User: What surface of the target does this binder cover?

Advisor: The target is an RNA 2',3'-cyclic phosphodiesterase from a Bacillota bacterium, and the 77-residue minibinder covers strands and loops that mix arginines with hydrophobic side chains. All structures and binding effects here are computed, not observed.

User: The target sequence is MRLFFALPLPSHVQAELATCQKIWSKTVTNVKWVKEENIHLTLKFLGEVSANQLKQVAAAARPALAGYHPFTIRVNRAGVFPHLQRAHILWVGLEDHNNMLTKLQRDLEKHLASLGFPYDTRSFTPHLTLGRLRQPTRIKLPVLPVDNLVIPVSNVVLYESILNPQGPVYRQLLRIELQ

The starting binder, our first reference, is MKVIFEDIELNEEEKEDLEAVRDIAEYFYSDVVLRLRRENGIAQVEFEGIAKEPADGLGPVPNKLTPPLDEYDYLVN

Here is the predicted structure of the unmutated complex.
Amino acid sequence: MRLFFALPLPSHVQAELATCQKIWSKTVTNVKWVKEENIHLTLKFLGEVSANQLKQVAAAARPALAGYHPFTIRVNRAGVFPHLQRAHILWVGLEDHNNMLTKLQRDLEKHLASLGFPYDTRSFTPHLTLGRLRQPTRIKLPVLPVDNLVIPVSNVVLYESILNPQGPVYRQLLRIELQ
Amino acid sequence: MKVIFEDIELNEEEKEDLEAVRDIAEYFYSDVVLRLRRENGIAQVEFEGIAKEPADGLGPVPNKLTPPLDEYDYLVN
């Protein structure tokens, strides 16, 4: 099974982000927009995981999250990868007050590393991907049309990514509530 | 950059997705190797590369991740 940990977004947050996609679509063409229900914040890709390892993955993740109470993050900017002259990914960035989300993500990395899922040594850059461009496009950075979009962080989900010619389908396998 | 086609032929849209992967990878990485294969009707890519500069979200991509060719977000953490 192809697995990843992510923050799920409340449907009202996804709807606000879909409105952002619609506004941006008026000025940025040839974008493959992420489906509203698929917008999420990825914490860690696990890649291919056997059904036998699923219980161990869950058992490692629970202690990693046990020290965290619910908190909030806030959408604070628009961005692109790799850069404005040749944009391929449109995303929104997040304000991570006191690095709470980053600390949570690093603890998750550490606990999963003990199971043989390599620790990702790259720094964590929390973001929400809204669209992808096949053709490199020179763009002006779109104005972020959301004002004070606050995202509650109250649970972490282990997803299965089911590959499909119509696009990925995400299935929730496990939900861990923060206390 | 080296691109290896493992028993796969790309359609026109997939060729454009490959060019996007190459463009992003060449901007951030050197010594890039892309291995392409089709699994369950989906073109997938395995990436190797060395980040050109220290930067947030760049570096060795962990494990043999094989994302769909049209999902290139993994090049940045």

Binder Ala55 grazes target Ser123, and Leu58 has no steady contact. What affinity change is expected for Ala55→Leu/Leu58→Glu?

Advisor: A predicted decrease. Leu55 packs on target Arg106 and Thr121, but the binder shifts and its Asp73 loses a salt bridge to Arg132, which may outweigh the gain.

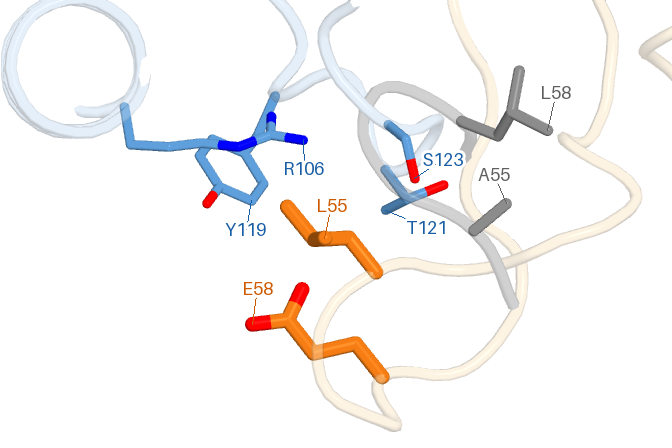
Ala55→Leu/Leu58→Glu near target Arg106, Tyr119 and Thr121, with old side chains gray, new ones orange and target residues blue. Each close-up shows one of several predicted models, with close polar atoms joined by dashes; the description keeps to bonds found in a majority of the models.

User: Binder Ile24 rests on target Pro82, while Asp56 and Tyr74 lack steady partners. Would Ile24→Tyr/Asp56→Glu/Tyr74→Asn help or hurt?

Advisor: Hurt badly, in the prediction. No reliable binding arrangement emerges. Tyrosine may be too bulky beside Pro82, though any of the changes could be responsible.

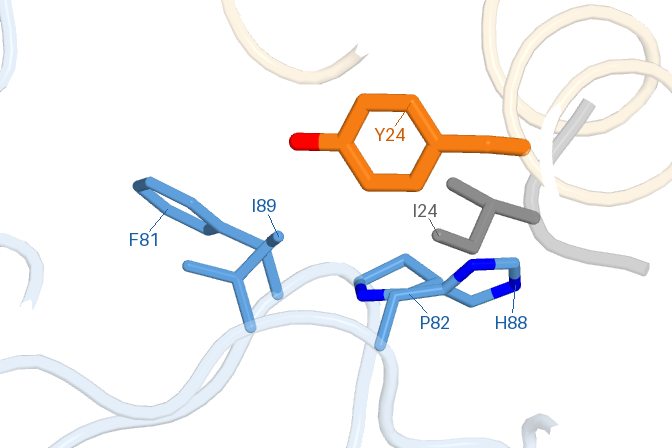
Ile24→Tyr with target Phe81, Pro82, His88 and Ile89.

User: Binder Tyr27 lies against target Pro82 and His83, and Ile42 against Leu163. Is binding diminished in Tyr27→Phe/Ile42→Lys?

Advisor: No, predicted binding is about the same, so the reference stays. Both positions keep their partners, suggesting that the hydroxyl at 27 is dispensable and lysine's carbon chain can stand in for isoleucine.

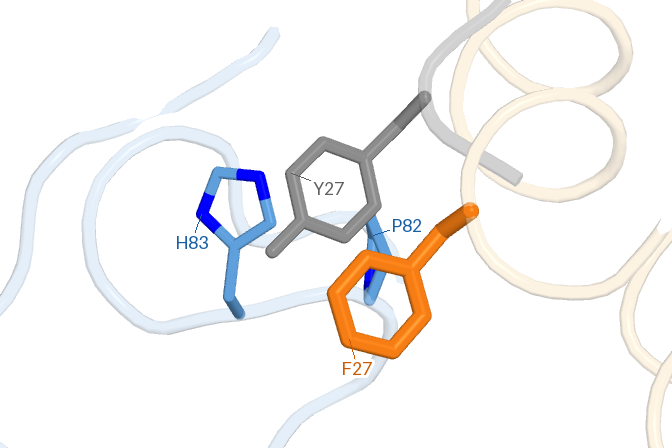
Tyr27→Phe with target Pro82 and His83.

User: Binder Pro68 touches target Arg2 and Leu163, and Tyr72 touches Ile89 and Arg132. Is Pro68→Trp/Tyr72→Glu an improvement?

Advisor: No, it's a large predicted step backward. Trp68 only brushes target Lys32, and Glu72 hydrogen-bonds to Thr42. Both leave their old partners, perhaps because tryptophan is too big and glutamate cannot replace a ring's packing.

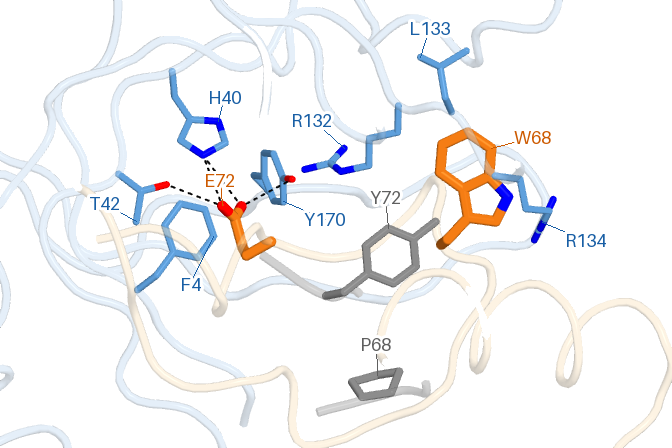
Pro68→Trp/Tyr72→Glu with target residues including Thr42 and Arg132.

User: Binder Asp73 hydrogen-bonds to target Thr129 and pairs with Arg132; Pro60 and Tyr74 make no lasting contact. Can Pro60→Gln/Asp73→Val/Tyr74→Gln out-bind the reference?

Advisor: No, it is predicted to fall short. Gln74 packs on Arg132, but Val73 only skims it and Ile89. Losing the charge pair is a plausible cost.

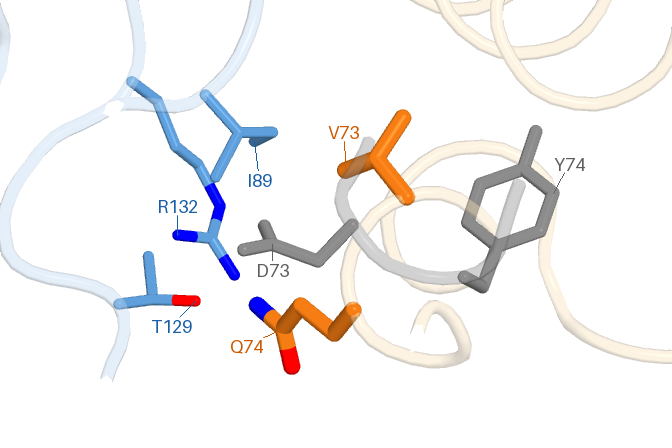
Asp73→Val/Tyr74→Gln with target Ile89, Thr129 and Arg132.

User: Neither Gly57 nor Val61 of the binder steadily touches the target. Does Gly57→Asp/Val61→Tyr bind more tightly?

Advisor: No, computed binding is weaker. Asp57 forms salt bridges with target Arg106 and Lys110, and Tyr61 packs on Thr121. Binder Ile24 loses Pro82, but the contacts don't clearly explain the decline.

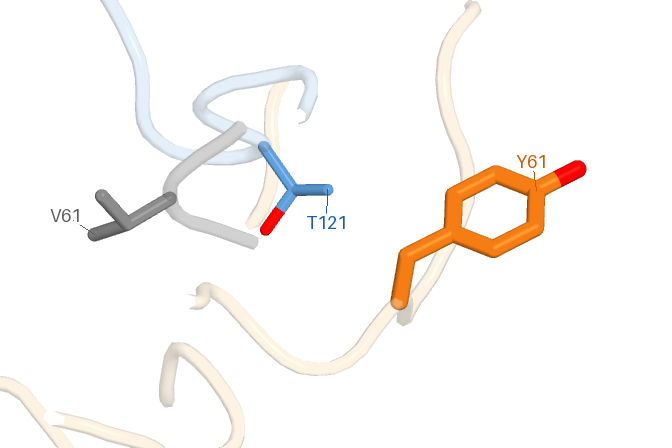
Val61→Tyr with target Thr121.

User: Binder Phe28 packs on target Pro82, while Leu65 and Tyr74 have no firm partner. What is the expected affinity change for Phe28→Tyr/Leu65→Lys/Tyr74→His?

Advisor: A predicted increase, making this candidate the reference. Tyr28 keeps Pro82 and adds target Arg122, Lys65 forms a salt bridge with Asp120, and His74 settles against Phe45. Complementary charge and extra ring packing could both help, but their shares can't be separated.

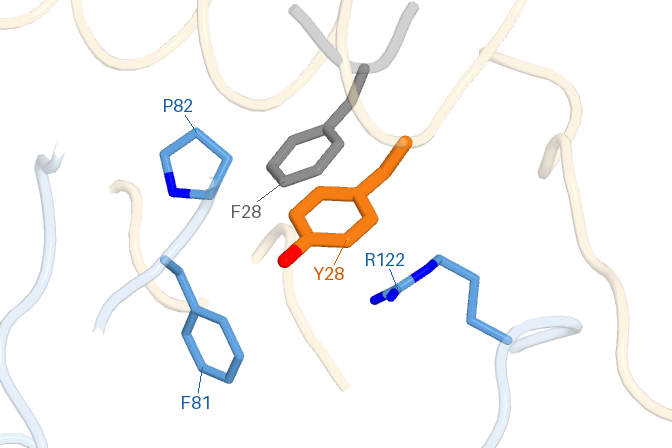
Phe28→Tyr with target Phe81, Pro82 and Arg122.

User: Binder Asp17 has no steady contact, and Asn77 lies along the target's Asp120 loop, hydrogen-bonding to its backbone. Would Asp17→Glu/Asn77→His help or hurt?

Advisor: The prediction is that it hurts. Glu17 finds no partner, while His77 keeps the loop contacts and adds a hydrogen bond to target Gln105. The cost may lie elsewhere, since binder Gln44 loses its hydrogen bond to Arg2 and Tyr72 comes off His88.

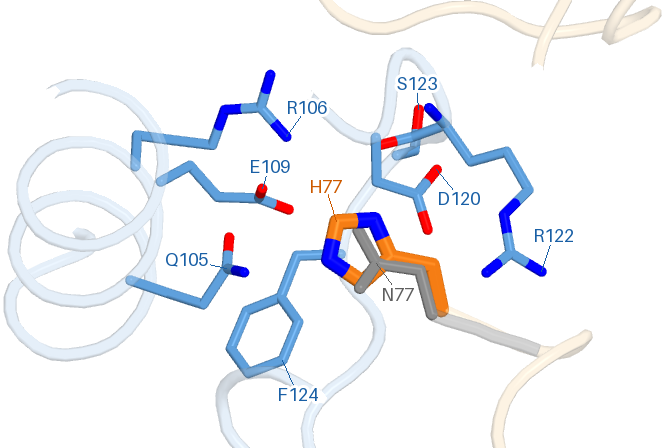
Asn77→His with target Gln105, Asp120, Arg122 and Phe124.

User: Binder Gln44 hydrogen-bonds to target Arg2, and Pro68 packs on that same arginine. Is binding diminished in Gln44→Tyr/Pro68→Ala?

Advisor: No, predicted binding is enhanced, and this becomes the reference. Tyr44 packs on Arg2, which Ala68 only grazes. Binder Glu71 gains a salt bridge to Arg2 and packs on Leu163, though Tyr72 loses His88. Aromatic rings suit arginine's flat, charged end, and alanine may leave room for Glu71, but neither change appears alone.

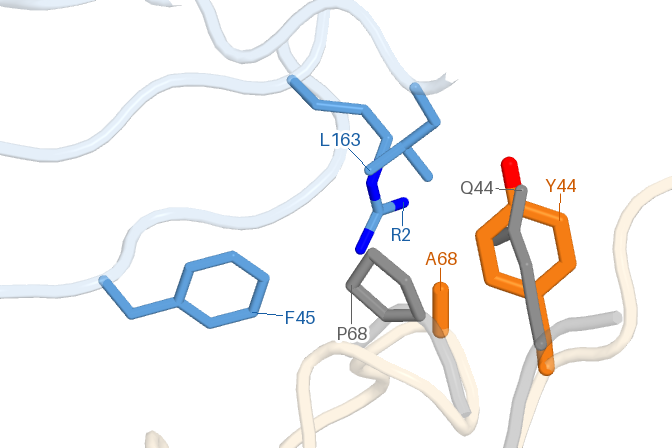
Gln44→Tyr/Pro68→Ala with target Arg2, Phe45 and Leu163.

User: Binder Ile24 sits on target Pro82, Tyr29 sits on Arg122, and Pro54 brushes Thr121 and Ser123. Is Ile24→Glu/Tyr29→Ala/Pro54→Asp an improvement?

Advisor: No, it's a major predicted setback, with no trustworthy placement of the binder. A charge beside the nonpolar Pro82 and the loss of the ring on Arg122 are both suspects.

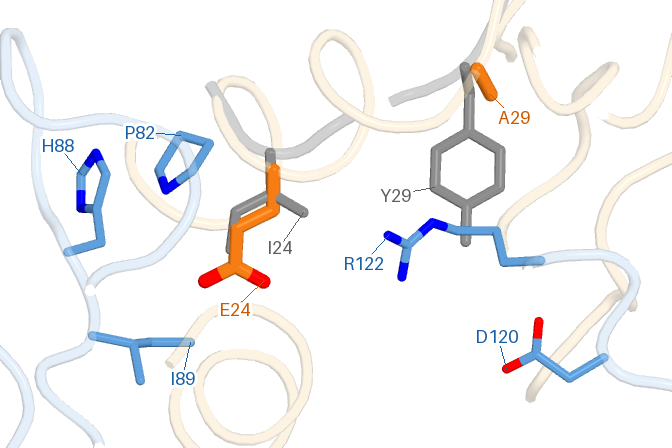
Ile24→Glu/Tyr29→Ala laid onto the reference pose, with target Pro82, His88 and Arg122.

User: Binder Ile42 touches target Leu163, Leu58 now touches Tyr119 and Thr121, and Glu71 engages Arg2, Ser161 and Leu163. Can Ile42→Val/Leu58→Met/Glu71→Val out-bind the reference?

Advisor: No, it is predicted to fall far short. The binder shifts, Val42 moves to target Asn164 and Pro165, Met58 disengages, and Val71 lands on Arg132. Valine cannot make glutamate's polar bonds, which may help hold the binder in place.

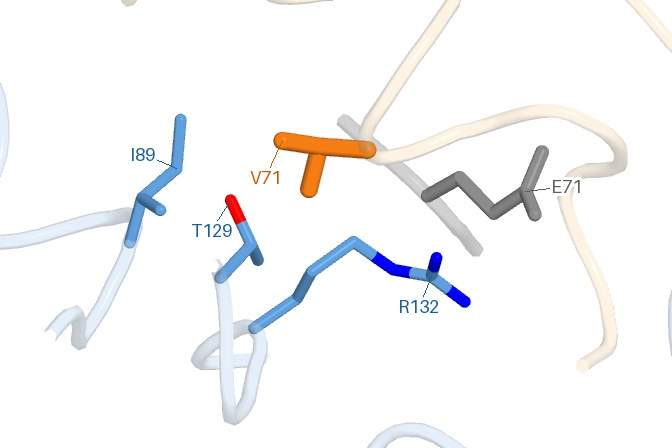
Glu71→Val with target Ile89, Thr129 and Arg132.

User: Binder Arg22 has no steady partner, and Pro67 packs on target Phe45. Does Arg22→Lys/Pro67→Ile bind more tightly?

Advisor: No, modelled binding is essentially unchanged, and the reference stands. Lys22 stays unengaged and Ile67 still packs on Phe45, which seems to accept either nonpolar side chain.

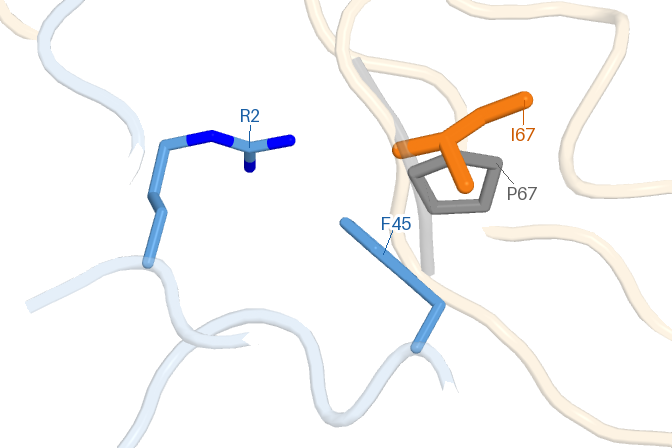
Pro67→Ile with target Arg2 and Phe45.

User: Binder Glu13 pairs with target Lys32, and Leu69 makes no lasting contact. What affinity change is expected for Glu13→Asp/Leu69→Tyr?

Advisor: A large predicted decrease. Asp13 only grazes target Arg134, Tyr69 packs on Leu163, and the binder shifts, taking its Tyr44 off Arg2. Aspartate may be too short for Lys32, or the new ring may displace the binder.

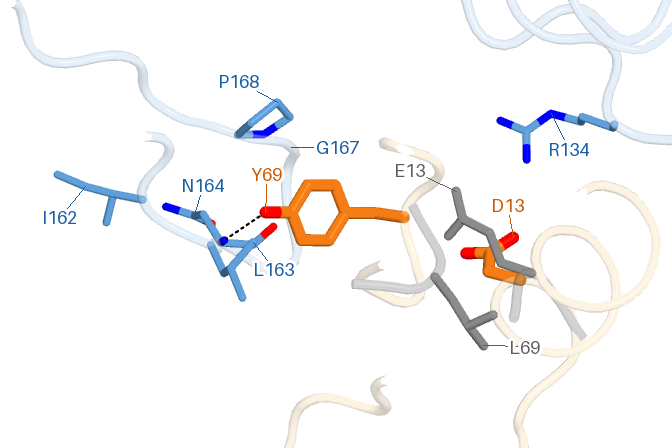
Glu13→Asp/Leu69→Tyr with target residues including Arg134 and Leu163.

User: Binder Glu16 hydrogen-bonds to target Gln135, Leu58 rests on Tyr119 and Thr121, and Tyr72 on Ile89 and Arg132. Would Glu16→Ala/Leu58→Met/Tyr72→Pro help or hurt?

Advisor: Hurt greatly, by prediction. The binder moves, Ala16 and Pro72 keep only glancing contacts, and Met58 has no steady one. Proline removes the aromatic ring and may also distort the short helix there.

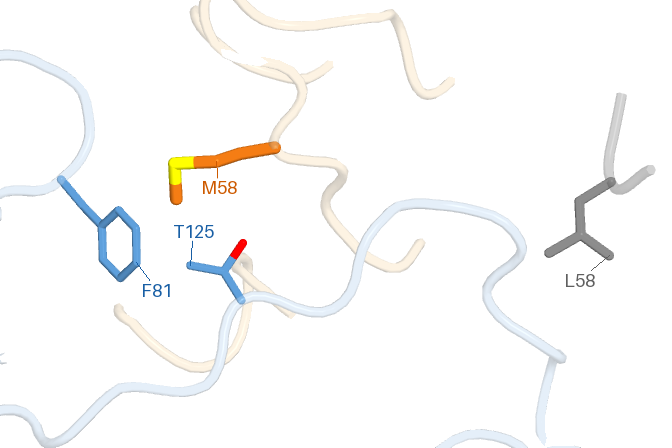
Leu58→Met with target Phe81 and Thr125.

User: Binder Tyr27 covers target Pro82 and His83, Ala68 skims Arg2 and Leu163, and Glu71 holds Arg2, Ser161 and Leu163. Is binding diminished in Tyr27→Gln/Ala68→Leu/Glu71→His?

Advisor: Yes, predicted binding is sharply diminished, and no dependable complex emerges. Losing the ring at 27, crowding position 68 or removing the negative charge at 71 could each contribute.

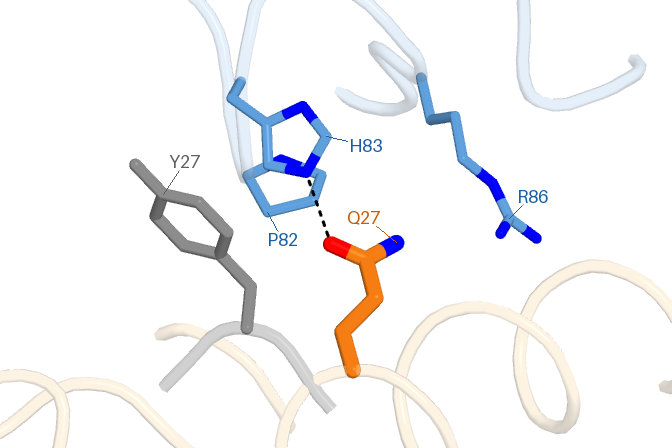
Tyr27→Gln with target Pro82, His83 and Arg86.

User: Binder Glu71 bridges to target Arg2 and contacts Ser161 and Leu163, while Tyr72 packs on Ile89 and Arg132. Is Glu71→Gly/Tyr72→Leu an improvement?

Advisor: No, it's a long predicted step backward. Gly71 loses all three partners, and Leu72 keeps only Ile89. Letting go of both arginines probably matters.

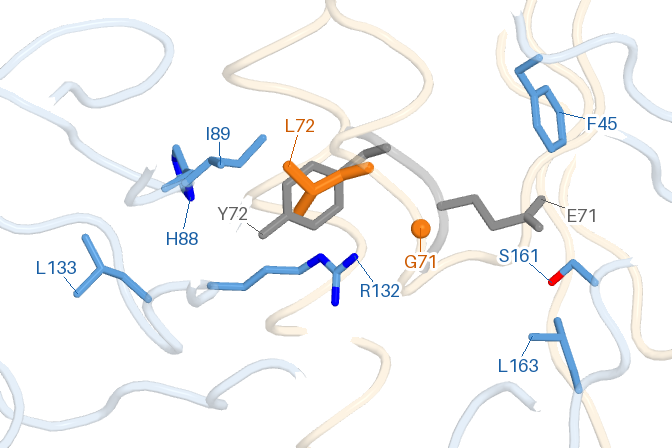
Glu71→Gly/Tyr72→Leu with target Ile89, Arg132, Ser161 and Leu163.

User: Which design comes out best?

Advisor: The one carrying Phe28→Tyr/Gln44→Tyr/Leu65→Lys/Pro68→Ala/Tyr74→His. It is predicted to bind far better than the start, with a confidently modelled interface.

Its sequence is MKVIFEDIELNEEEKEDLEAVRDIAEYYYSDVVLRLRRENGIAYVEFEGIAKEPADGLGPVPNKKTPALDEYDHLVN

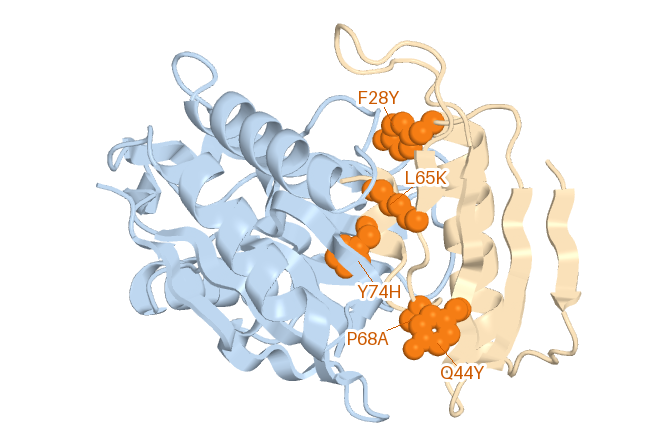
The final complex, with the target pale blue, the binder pale orange and side chains that differ from the start as orange spheres.

User: What does this target want from a binder?

Advisor: The predictions favor complementary charges and ring packing, though every candidate combines changes, so individual roles are inferred. Binder Glu13, Asp23, Glu71 and Asp73 meet target Lys32, Arg86, Arg2 and Arg132, respectively, while binder Lys65 meets Asp120. Binder tyrosines 28, 44 and 72 lie against Arg122, Arg2 and Arg132, and His74 against Phe45.

Around target Pro82, the predictions favor isoleucine at binder position 24 and aromatic rings at 27 and 28. They also favor keeping Leu58 on Tyr119, a nonpolar residue at 67 and a small one at 68.

They disfavor bulk at 68 and replacing Ile24, Glu71 or Tyr72, since every candidate that does any of these fares far worse. They also caution against adding contacts at the expense of established ones.